The target was A-type ATP synthase subunit F from Methanococcales.

Target sequence: MRIGVVGDPDVVAGFRLAGLTDVYEVNSPEQAAKAIEELNSNSEIGLIITTERIGEKIRDAISSIKKVVVEVPDKNGPIVRENDPVKVLVRNAVGVDIK

Starting antibody Fv, numbered sequentially along each chain: VH: EVQLVESGGGLVQPGGSLRLSCAASGFTFSDLPMNWVRQAPGKGLEWVGEIRSKRRGYTTHYAESVKGRFTISRDDSKNSLYLQMNSLKTEDTAVYYCARLYTFDLSSSSGGTKYKPWGQGTTVTVSS VL: DIVMTQTPLSLSVTPGQPASISCKSSQSFDENDAFEGVNWVLQKPGQSPQRLIYENSYRASGVPDRFSGSGSGTDFTLKISRVEAEDVGVYYCMQTLQGVTFGQGTKLEIK

In silico complex, binder last:
């Protein structure tokens, strides 16, 4: 059993450095969904890794397959909110909203 | 096929309350964030807010114009999304849509278009 | 909040001629991230909104190839190579980077 990876260039580079070879670099949701389908049909692949952000974009494709898909955090953190304490403090200090 | 059906709209006085529902089918509702979007008569689209999936802790986020007055909830066992609207104002008058904004149907698995637009919407009128 | 500014707000186009709609965001999108992009939505008269373009340039299923999107950073464009009568409606750009924000809309009419 082998592990397949579907990720953006930065994620893929990290998994290649970790020694994984069944790695699909994708640059669109369409490419990501196709990579998921290809890995799902490959009998040597028992587990698929992708990112949470990619999973959100192609949820229907992931939900349609039976192989286990693990979604790891990507380089982007949680969405910053208006009630973020640091953001509120900076806004009050400079008198403008920040994102 | 994906379907989203809004209901619960109606006429309500300023300061009143109303609860909208959205029935979902044709996809795994519990896996997806869901959104409310509204459109005032003759105006553009305005995002109302979102509720994220179970894997994301059901967290909610709201547009500033409705924060504190509107509450989004969901019942994954019923494939249903809700919008509780309190302290309604005349500027809340709009058609309200539920929508899947982050995940798009790519239709790679079929020979025809399966993705539907947002629902048909439900109309809320806030008037004396 | 991320502001999305569309230009023009109204277009009147002779059938068969091209049209171009610009969308400018107040915050730059990461040029190296193919999953951070602008979406384009069309609302035809009397209908609910529908997706045209996702992630800057990828057409949704069933959208004719005369529609194309492009852009990066803060500047995004929707183009229609040959406007048809069925293209009438209001076009919105939409960001989903922080919450969701729509542009003001661009009304396209046939003259």
């Amino acid at each position: 059993m082998r592990i397949g990876v579907v990720g953006d260039p930065d994620v893929v580079a990290g998994f290649r450095l970790a020694g994984l070879t069944d790695v699909y670099e994708v640059n669109s949701p369409e490419q990501a969904a196709k990579a998921i389908e290809e890995l799902n049909s490959n009998s040597e692949i028992g587990l698929i890794i992708t990112t949470e952000r990619i999973g959100e974009k192609i949820r229907d494709a992931i939900s349609s397959i039976k192989k286990v898909v693990v979604e790891v955090p990507d380089k982007n953190g949680p969405i910053v909110r208006e009630n973020d304490p640091v953001k509120v403090l900076v806004r009050n200090a400079v008198g403008v909203d920040i994102k | 096929e994906v379907q989203l059906v809004e209901s619960g709209g109606g006429l309500v006085q300023p300061g009143g309350s109303l609860r909208l529902s959205c029935a979902a089918s044709g996809f795994t509702f519990s896996d997806l964030p869901m959104n409310w979007v509204r459109q005032a008569p003759g105006k553009g689209l305005e995002w109302v807010g979102e509720i994220r999936s179970k894997r994301r802790g059901y967290t909610t986020h709201y547009a500033e114009s409705v924060k504190g007055r509107f509450t989004i909830s969901r019942d994954d066992s019923k494939n249903s999304l809700y919008l509780q609207m309190n302290s309604l104002k005349t500027e809340d008058t709009a058609v309200y849509y539920c929508a899947r904004l982050y995940t798009f149907d790519l239709s790679s698995s079929s020979g025809g278009t399966k993705y539907k637009p947002w629902g048909q919407g439900t109309t809320v009128t806030v008037s004396s | 909040d991320i502001v999305m500014t569309q230009t023009p707000l109204s277009l009147s186009v002779t059938p068969g001629q091209p049209a171009s709609i610009s969308c400018k965001s107040s915050q730059s999108f990461d040029e190296n991230d193919a999953f951070e992009g602008v979406n384009w939505v069309l609302q035809k008269p009397g209908q609910s909104p529908q997706r045209l373009i996702y992630e800057n340039s990828y057409r949704a299923s069933g959208v004719p190839d005369r529609f194309s999107g492009s852009g990066s950073g803060t500047d995004f464009t929707l183009k229609i190579s040959r406007v048809e009568a069925e293209d009438v409606g209001v076009y919105y750009c939409m960001q989903t980077l922080q919450g969701v924000t729509f542009g003001q809309g661009t009304k396209l009419e046939i003259k």

Every structure and binding effect described here was predicted by computation, not measured.

## Design 1

The first swap was heavy-chain R55->Y in CDR-H2. The starting antibody could not be placed reliably on the target, so the arginine's contacts were unknown. The design scored below the starting sequence, which remained the parent sequence. Its placement was also uncertain, leaving the drop unexplained.

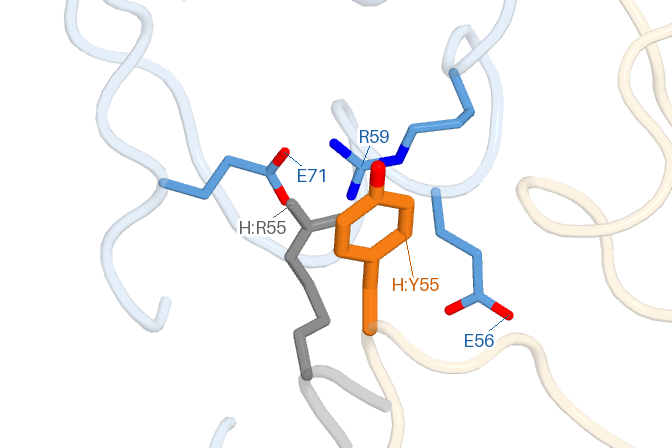
Heavy-chain R55->Y, with the old side chain gray, the new one orange, and target E56, R59 and E71 blue. Each close-up shows one of several predicted models, with close polar atoms joined by dashes; some don't hold up in repeat predictions, and the text doesn't count them.

## Design 2

Heavy-chain L32->H changed a CDR-H1 leucine whose contacts were likewise unknown. Predicted affinity increased greatly, and this became the parent sequence. The complex now had a defined arrangement, with the histidine lying against target R59 and hydrogen-bonding to target D60. A polar ring probably suited this charged patch better than leucine, whose side chain cannot form hydrogen bonds.

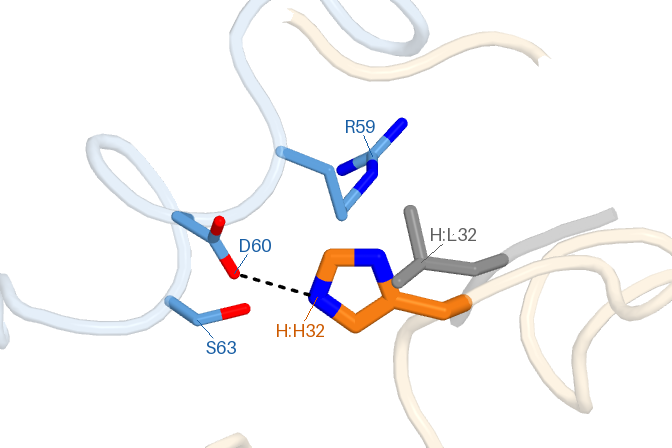
Heavy-chain L32->H with target R59, D60 and S63.

## Design 3

Light-chain A34->P replaced a CDR-L1 alanine that rested against target N27. The design was predicted to bind more tightly and was carried forward. Proline kept that contact, while light-chain T96 lost a hydrogen bond to target K57. The contacts did not explain the gain, but proline may have stiffened the loop in a suitable shape.

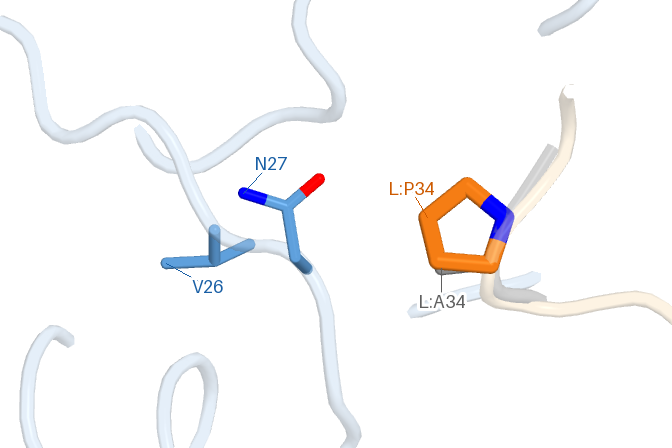
Light-chain A34->P with target V26 and N27.

## Design 4

In CDR-H3, heavy-chain F104->R replaced a phenylalanine that touched target P29 and K57 and made a backbone-to-backbone hydrogen bond with the latter. The swap was predicted to be damaging. Arginine kept the backbone bond and the P29 contact but no longer packed against K57. A positive charge was probably unwelcome beside that lysine.

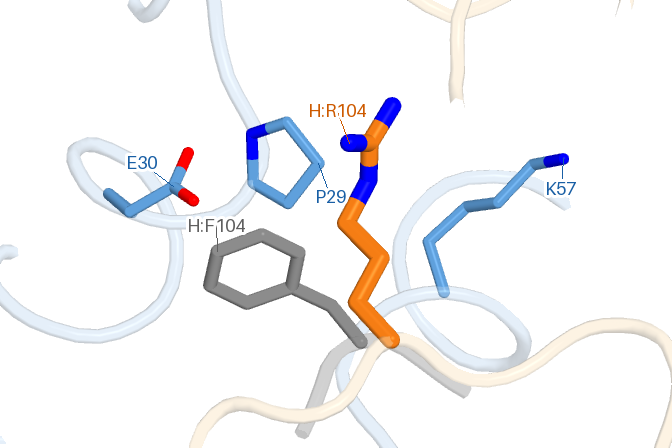
Heavy-chain F104->R with target P29, E30 and K57.

## Design 5

Light-chain P34->N removed the proline that lay against target N27. Predicted affinity decreased, so proline stayed. Asparagine preserved the contact and even added a hydrogen bond to N27, suggesting that loop shape mattered more here than an extra polar interaction.

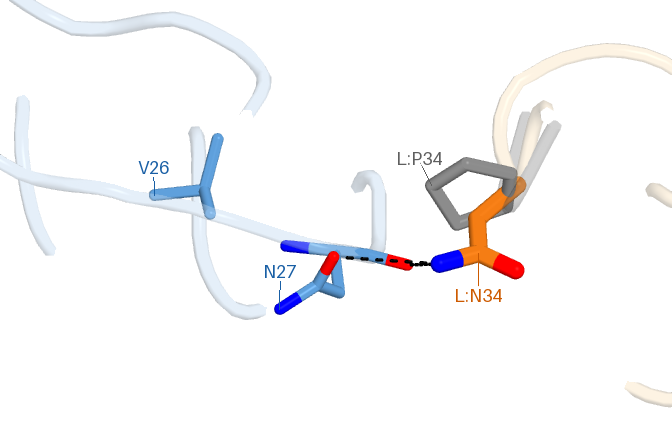
Light-chain P34->N with target V26 and N27.

## Design 6

Two swaps came together in heavy-chain F104->V/light-chain Y58->Q. The phenylalanine had contacted target P29 and K57, and the CDR-L2 tyrosine target S28. The design scored above the parent sequence and replaced it. Valine retained the P29 contact and the backbone bond to K57, while glutamine found no lasting partner. Packing against K57 thus seemed dispensable, although this comparison alone could not credit either swap.

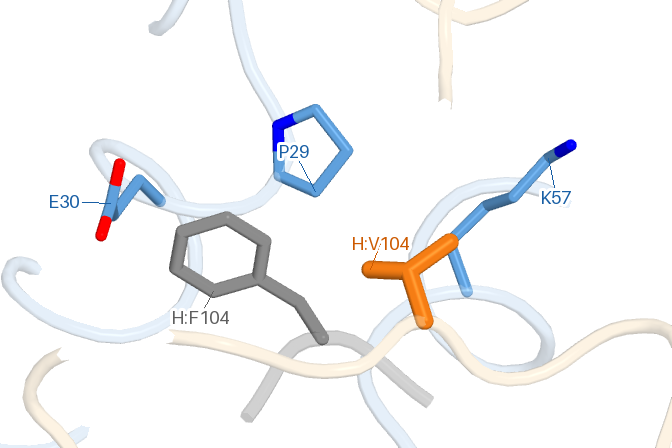
Heavy-chain F104->V with target P29, E30 and K57.

## Design 7

Heavy-chain S107->R altered a CDR-H3 serine hydrogen-bonded to target E30. Predicted affinity was essentially unchanged, and the parent sequence stood. The arginine made a backbone hydrogen bond to E30, and heavy-chain S108 gained bonds to the same glutamate. The loop apparently had several comparable ways to engage it.

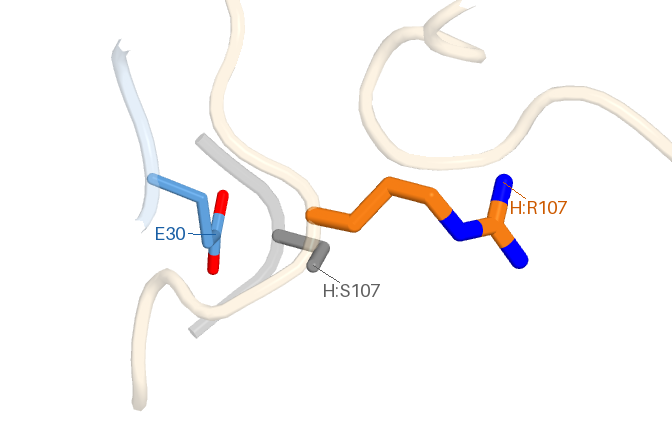
Heavy-chain S107->R with target E30.

## Design 8

Heavy-chain P33->R exchanged a CDR-H1 proline that sat against target E56. The swap was predicted to be tolerated but was not retained. Arginine formed a salt bridge with E56, while heavy-chain R56 lost its own bridge to that residue and light-chain E36 lost its hydrogen bond to target N76. The new charge pair probably just displaced an existing one.

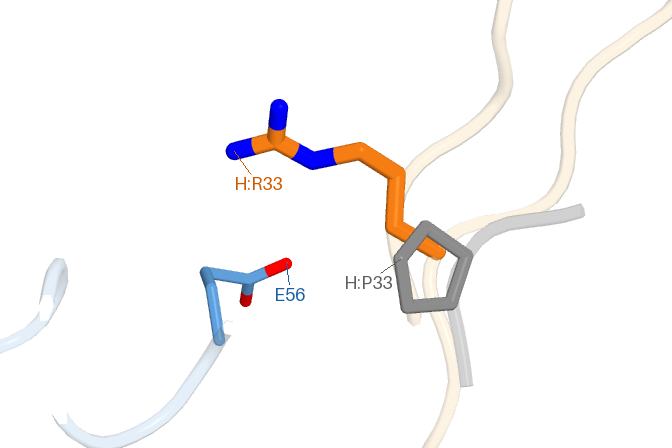
Heavy-chain P33->R with target E56.

## Design 9

Light-chain E55->Q neutralized a CDR-L2 glutamate that touched target P29 and K57 and formed a salt bridge with the lysine. The design was predicted to bind more weakly. Glutamine kept only the P29 contact, and the bond from light-chain E36 to target N76 disappeared. Because glutamine and glutamate are similar in size, the missing charge was the likely cause in this binding arrangement.

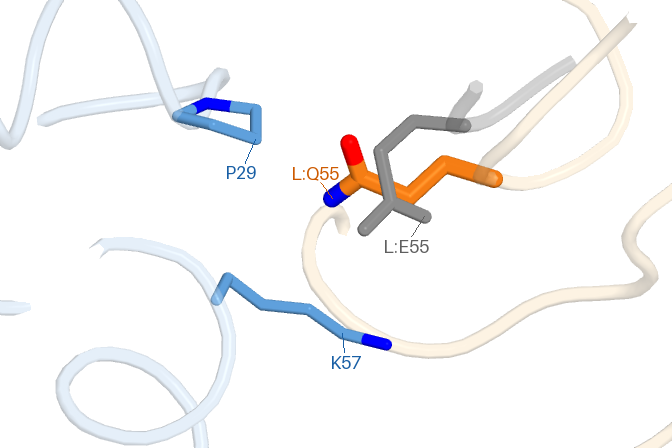
Light-chain E55->Q with target P29 and K57.

## Design 10

Next came heavy-chain H32->V/light-chain D30->S. The histidine had engaged target R59 and D60, and the CDR-L1 aspartate had formed a salt bridge with target K75. The pair scored below the parent sequence.

Valine only grazed R59, and serine had no stable contact. Hydrogen bonds from heavy-chain T103 to target E56 and light-chain E36 to target N76 also vanished, though light-chain P34 reached target P9. The lost polar interactions plausibly explained the decline, but the two swaps' effects could not be separated.

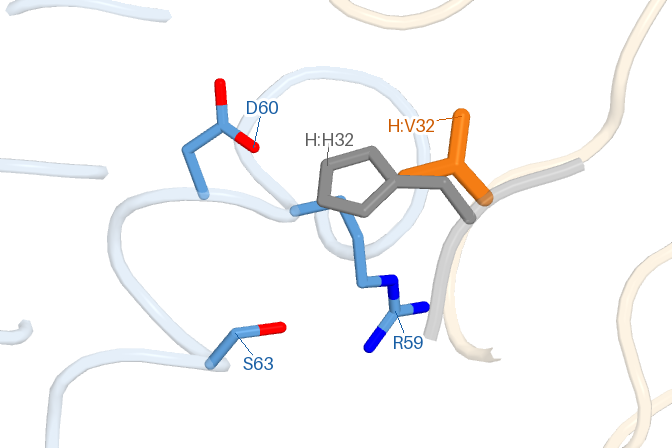
Heavy-chain H32->V with target R59, D60 and S63.

## Design 11

Light-chain Q58->Y restored tyrosine where glutamine had no consistent target contact. The design scored about level with the parent sequence, which kept glutamine. Tyrosine again touched target S28, heavy-chain S108 gained a hydrogen bond to target E30, and light-chain E36 lost its salt bridge to target R53. Since this reversal mattered so little, the gain in design 6 probably came from heavy-chain V104.

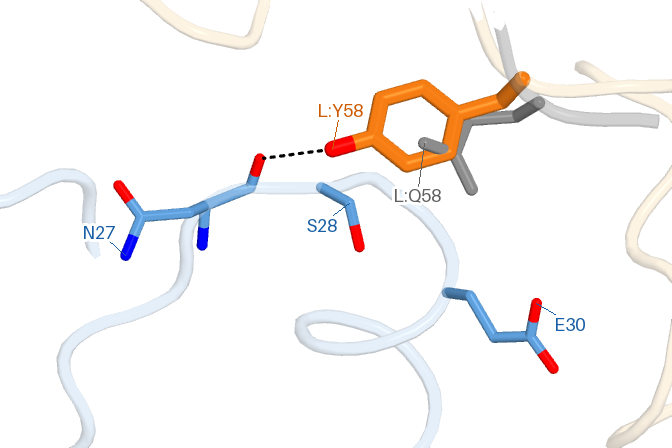
Light-chain Q58->Y with target N27, S28 and E30.

## Design 12

Heavy-chain P33->Y/T103->Y changed two neighbors of target E56: the proline had rested against it, and the CDR-H3 threonine had bonded to it backbone to backbone. Predicted affinity decreased sharply.

Heavy-chain Y33 still touched E56, but Y103 traded the backbone bond for packing and a hydrogen bond with target D60. Contacts changed as far away as CDR-L1, where light-chain F35 left target A32 and met target K57. Two bulky rings may have crowded the interface, though neither could be blamed individually.

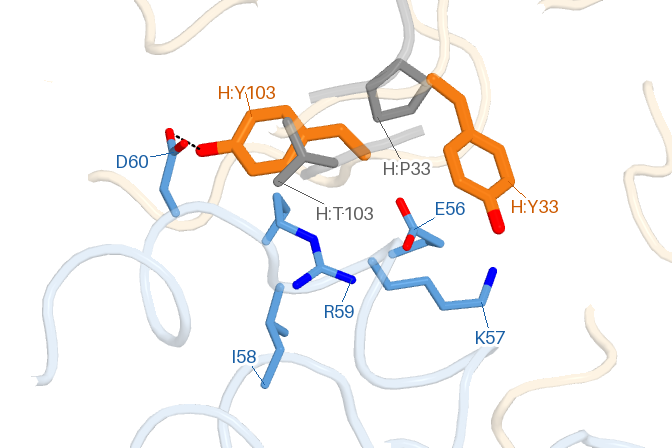
Heavy-chain P33->Y/T103->Y with target E56, K57, I58, R59 and D60.

## Design 13

Light-chain S57->K replaced a CDR-L2 serine with no regular partner on the target. Predicted binding hardly changed, and serine was kept. Lysine made no lasting contact either, so the position probably lay outside the working interface.

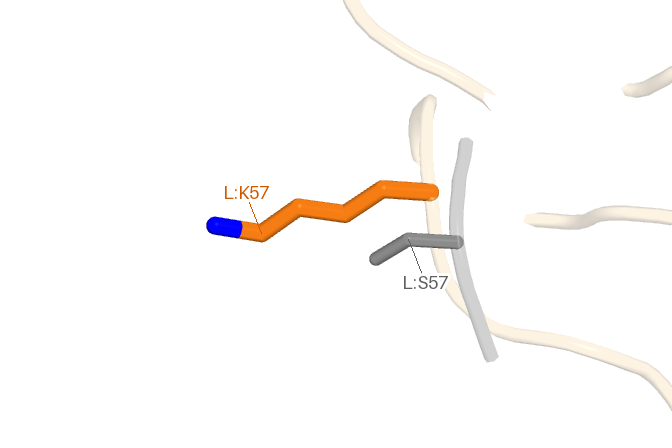
Light-chain S57->K, with no target residue near enough to be drawn.

## Design 14

Light-chain E36->D shortened a CDR-L1 side chain that formed a salt bridge with target R53 and a hydrogen bond with target N76. The swap was predicted to be tolerated, leaving the parent sequence in place. Aspartate held only the salt bridge, suggesting that the N76 bond contributed little.

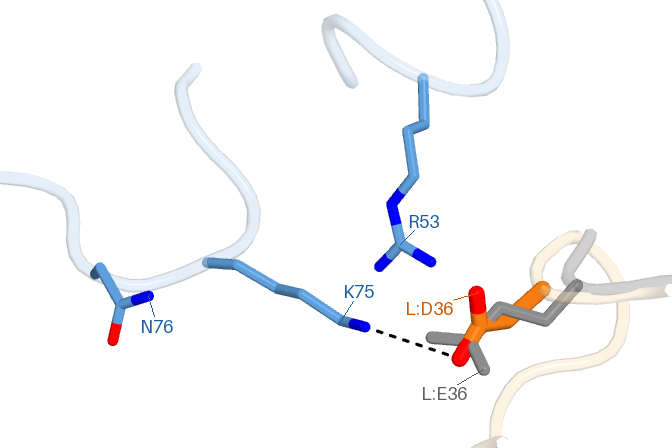
Light-chain E36->D with target R53, K75 and N76.

## Design 15

Heavy-chain R56->Q/light-chain E55->G changed two charged residues. The CDR-H2 arginine had touched target E52 and formed salt bridges with target E56 and E71, close to the like charge of target R59. The glutamate had touched target P29 and paired with target K57. The design scored about the same as the parent sequence and was not adopted.

Glutamine hydrogen-bonded to target E56, glycine made no persistent contact, and the antibody shifted on the target. The shift, or reduced repulsion near target R59 and D8, may have offset the lost bridges. The light-chain glutamate was therefore not required in every setting.

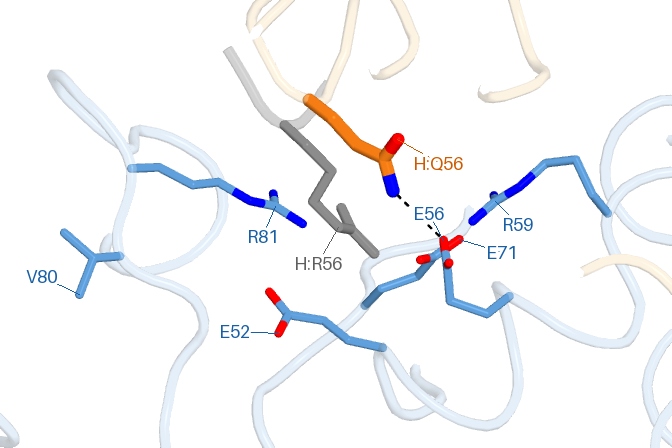
Heavy-chain R56->Q with nearby target residues, including E52, E56, R59 and E71.

## Design 16

Light-chain Q58->H replaced the CDR-L2 glutamine that lacked a stable target partner. Predicted affinity stayed about the same, and the parent sequence was retained. Histidine just brushed target N27 and S28. Light-chain T96 regained its hydrogen bond to target K57, while light-chain E36 lost its bond to target N76. With three different residues faring alike, this position appeared peripheral.

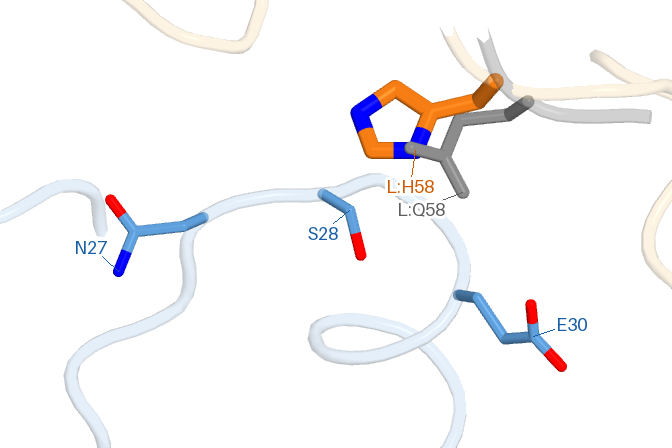
Light-chain Q58->H with target N27, S28 and E30.

## What the predictions favored

The best overall was design 6, carrying heavy-chain L32->H/F104->V and light-chain A34->P/Y58->Q. It scored far above the start, and its interface was modelled with confidence.

Final sequence: VH: EVQLVESGGGLVQPGGSLRLSCAASGFTFSDHPMNWVRQAPGKGLEWVGEIRSKRRGYTTHYAESVKGRFTISRDDSKNSLYLQMNSLKTEDTAVYYCARLYTVDLSSSSGGTKYKPWGQGTTVTVSS VL: DIVMTQTPLSLSVTPGQPASISCKSSQSFDENDPFEGVNWVLQKPGQSPQRLIYENSQRASGVPDRFSGSGSGTDFTLKISRVEAEDVGVYYCMQTLQGVTFGQGTKLEIK

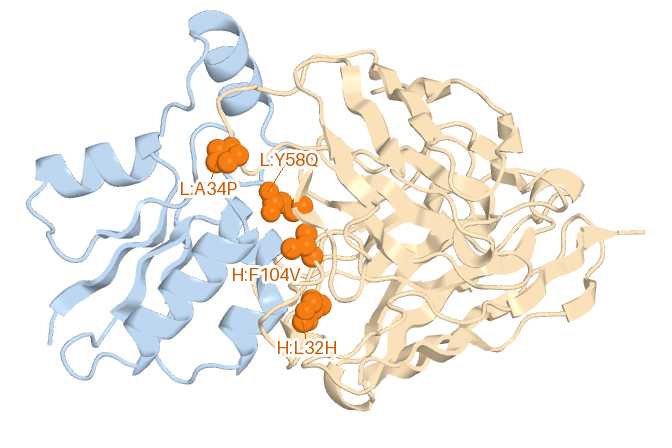
The final complex, with the target pale blue, the binder pale orange, and side chains that differ from the start as orange spheres.

Along the target helix bearing E56, K57, R59 and D60, the predictions favored a hydrogen-bonding ring at heavy-chain H32, the source of the largest gain. They also favored a compact nonpolar residue at heavy-chain V104, which touched target P29 and, like heavy-chain T103, bonded to the helix backbone. In CDR-L1, a rigid proline was preferred at light-chain position 34, next to F35, an untested aromatic residue that lay across target V26, P29, A32 and I54.

Complementary charges surrounded these contacts. Light-chain E55, E36 and D30 paired with target K57, R53 and K75, respectively, and either acidic residue served at position 36. Heavy-chain R55, R56 and R100 met the target's acidic residues, although R56 could be exchanged together with light-chain E55 when the antibody shifted. Light-chain positions 57 and 58 and heavy-chain position 107 accepted the swaps tried.

The predictions disfavored arginine at heavy-chain 104, tyrosine at heavy-chain 55, asparagine at light-chain 34, glutamine alone at light-chain 55, and the joint loss of heavy-chain H32 and light-chain D30. Most strongly, they disfavored paired bulky tyrosines at heavy-chain 33 and 103.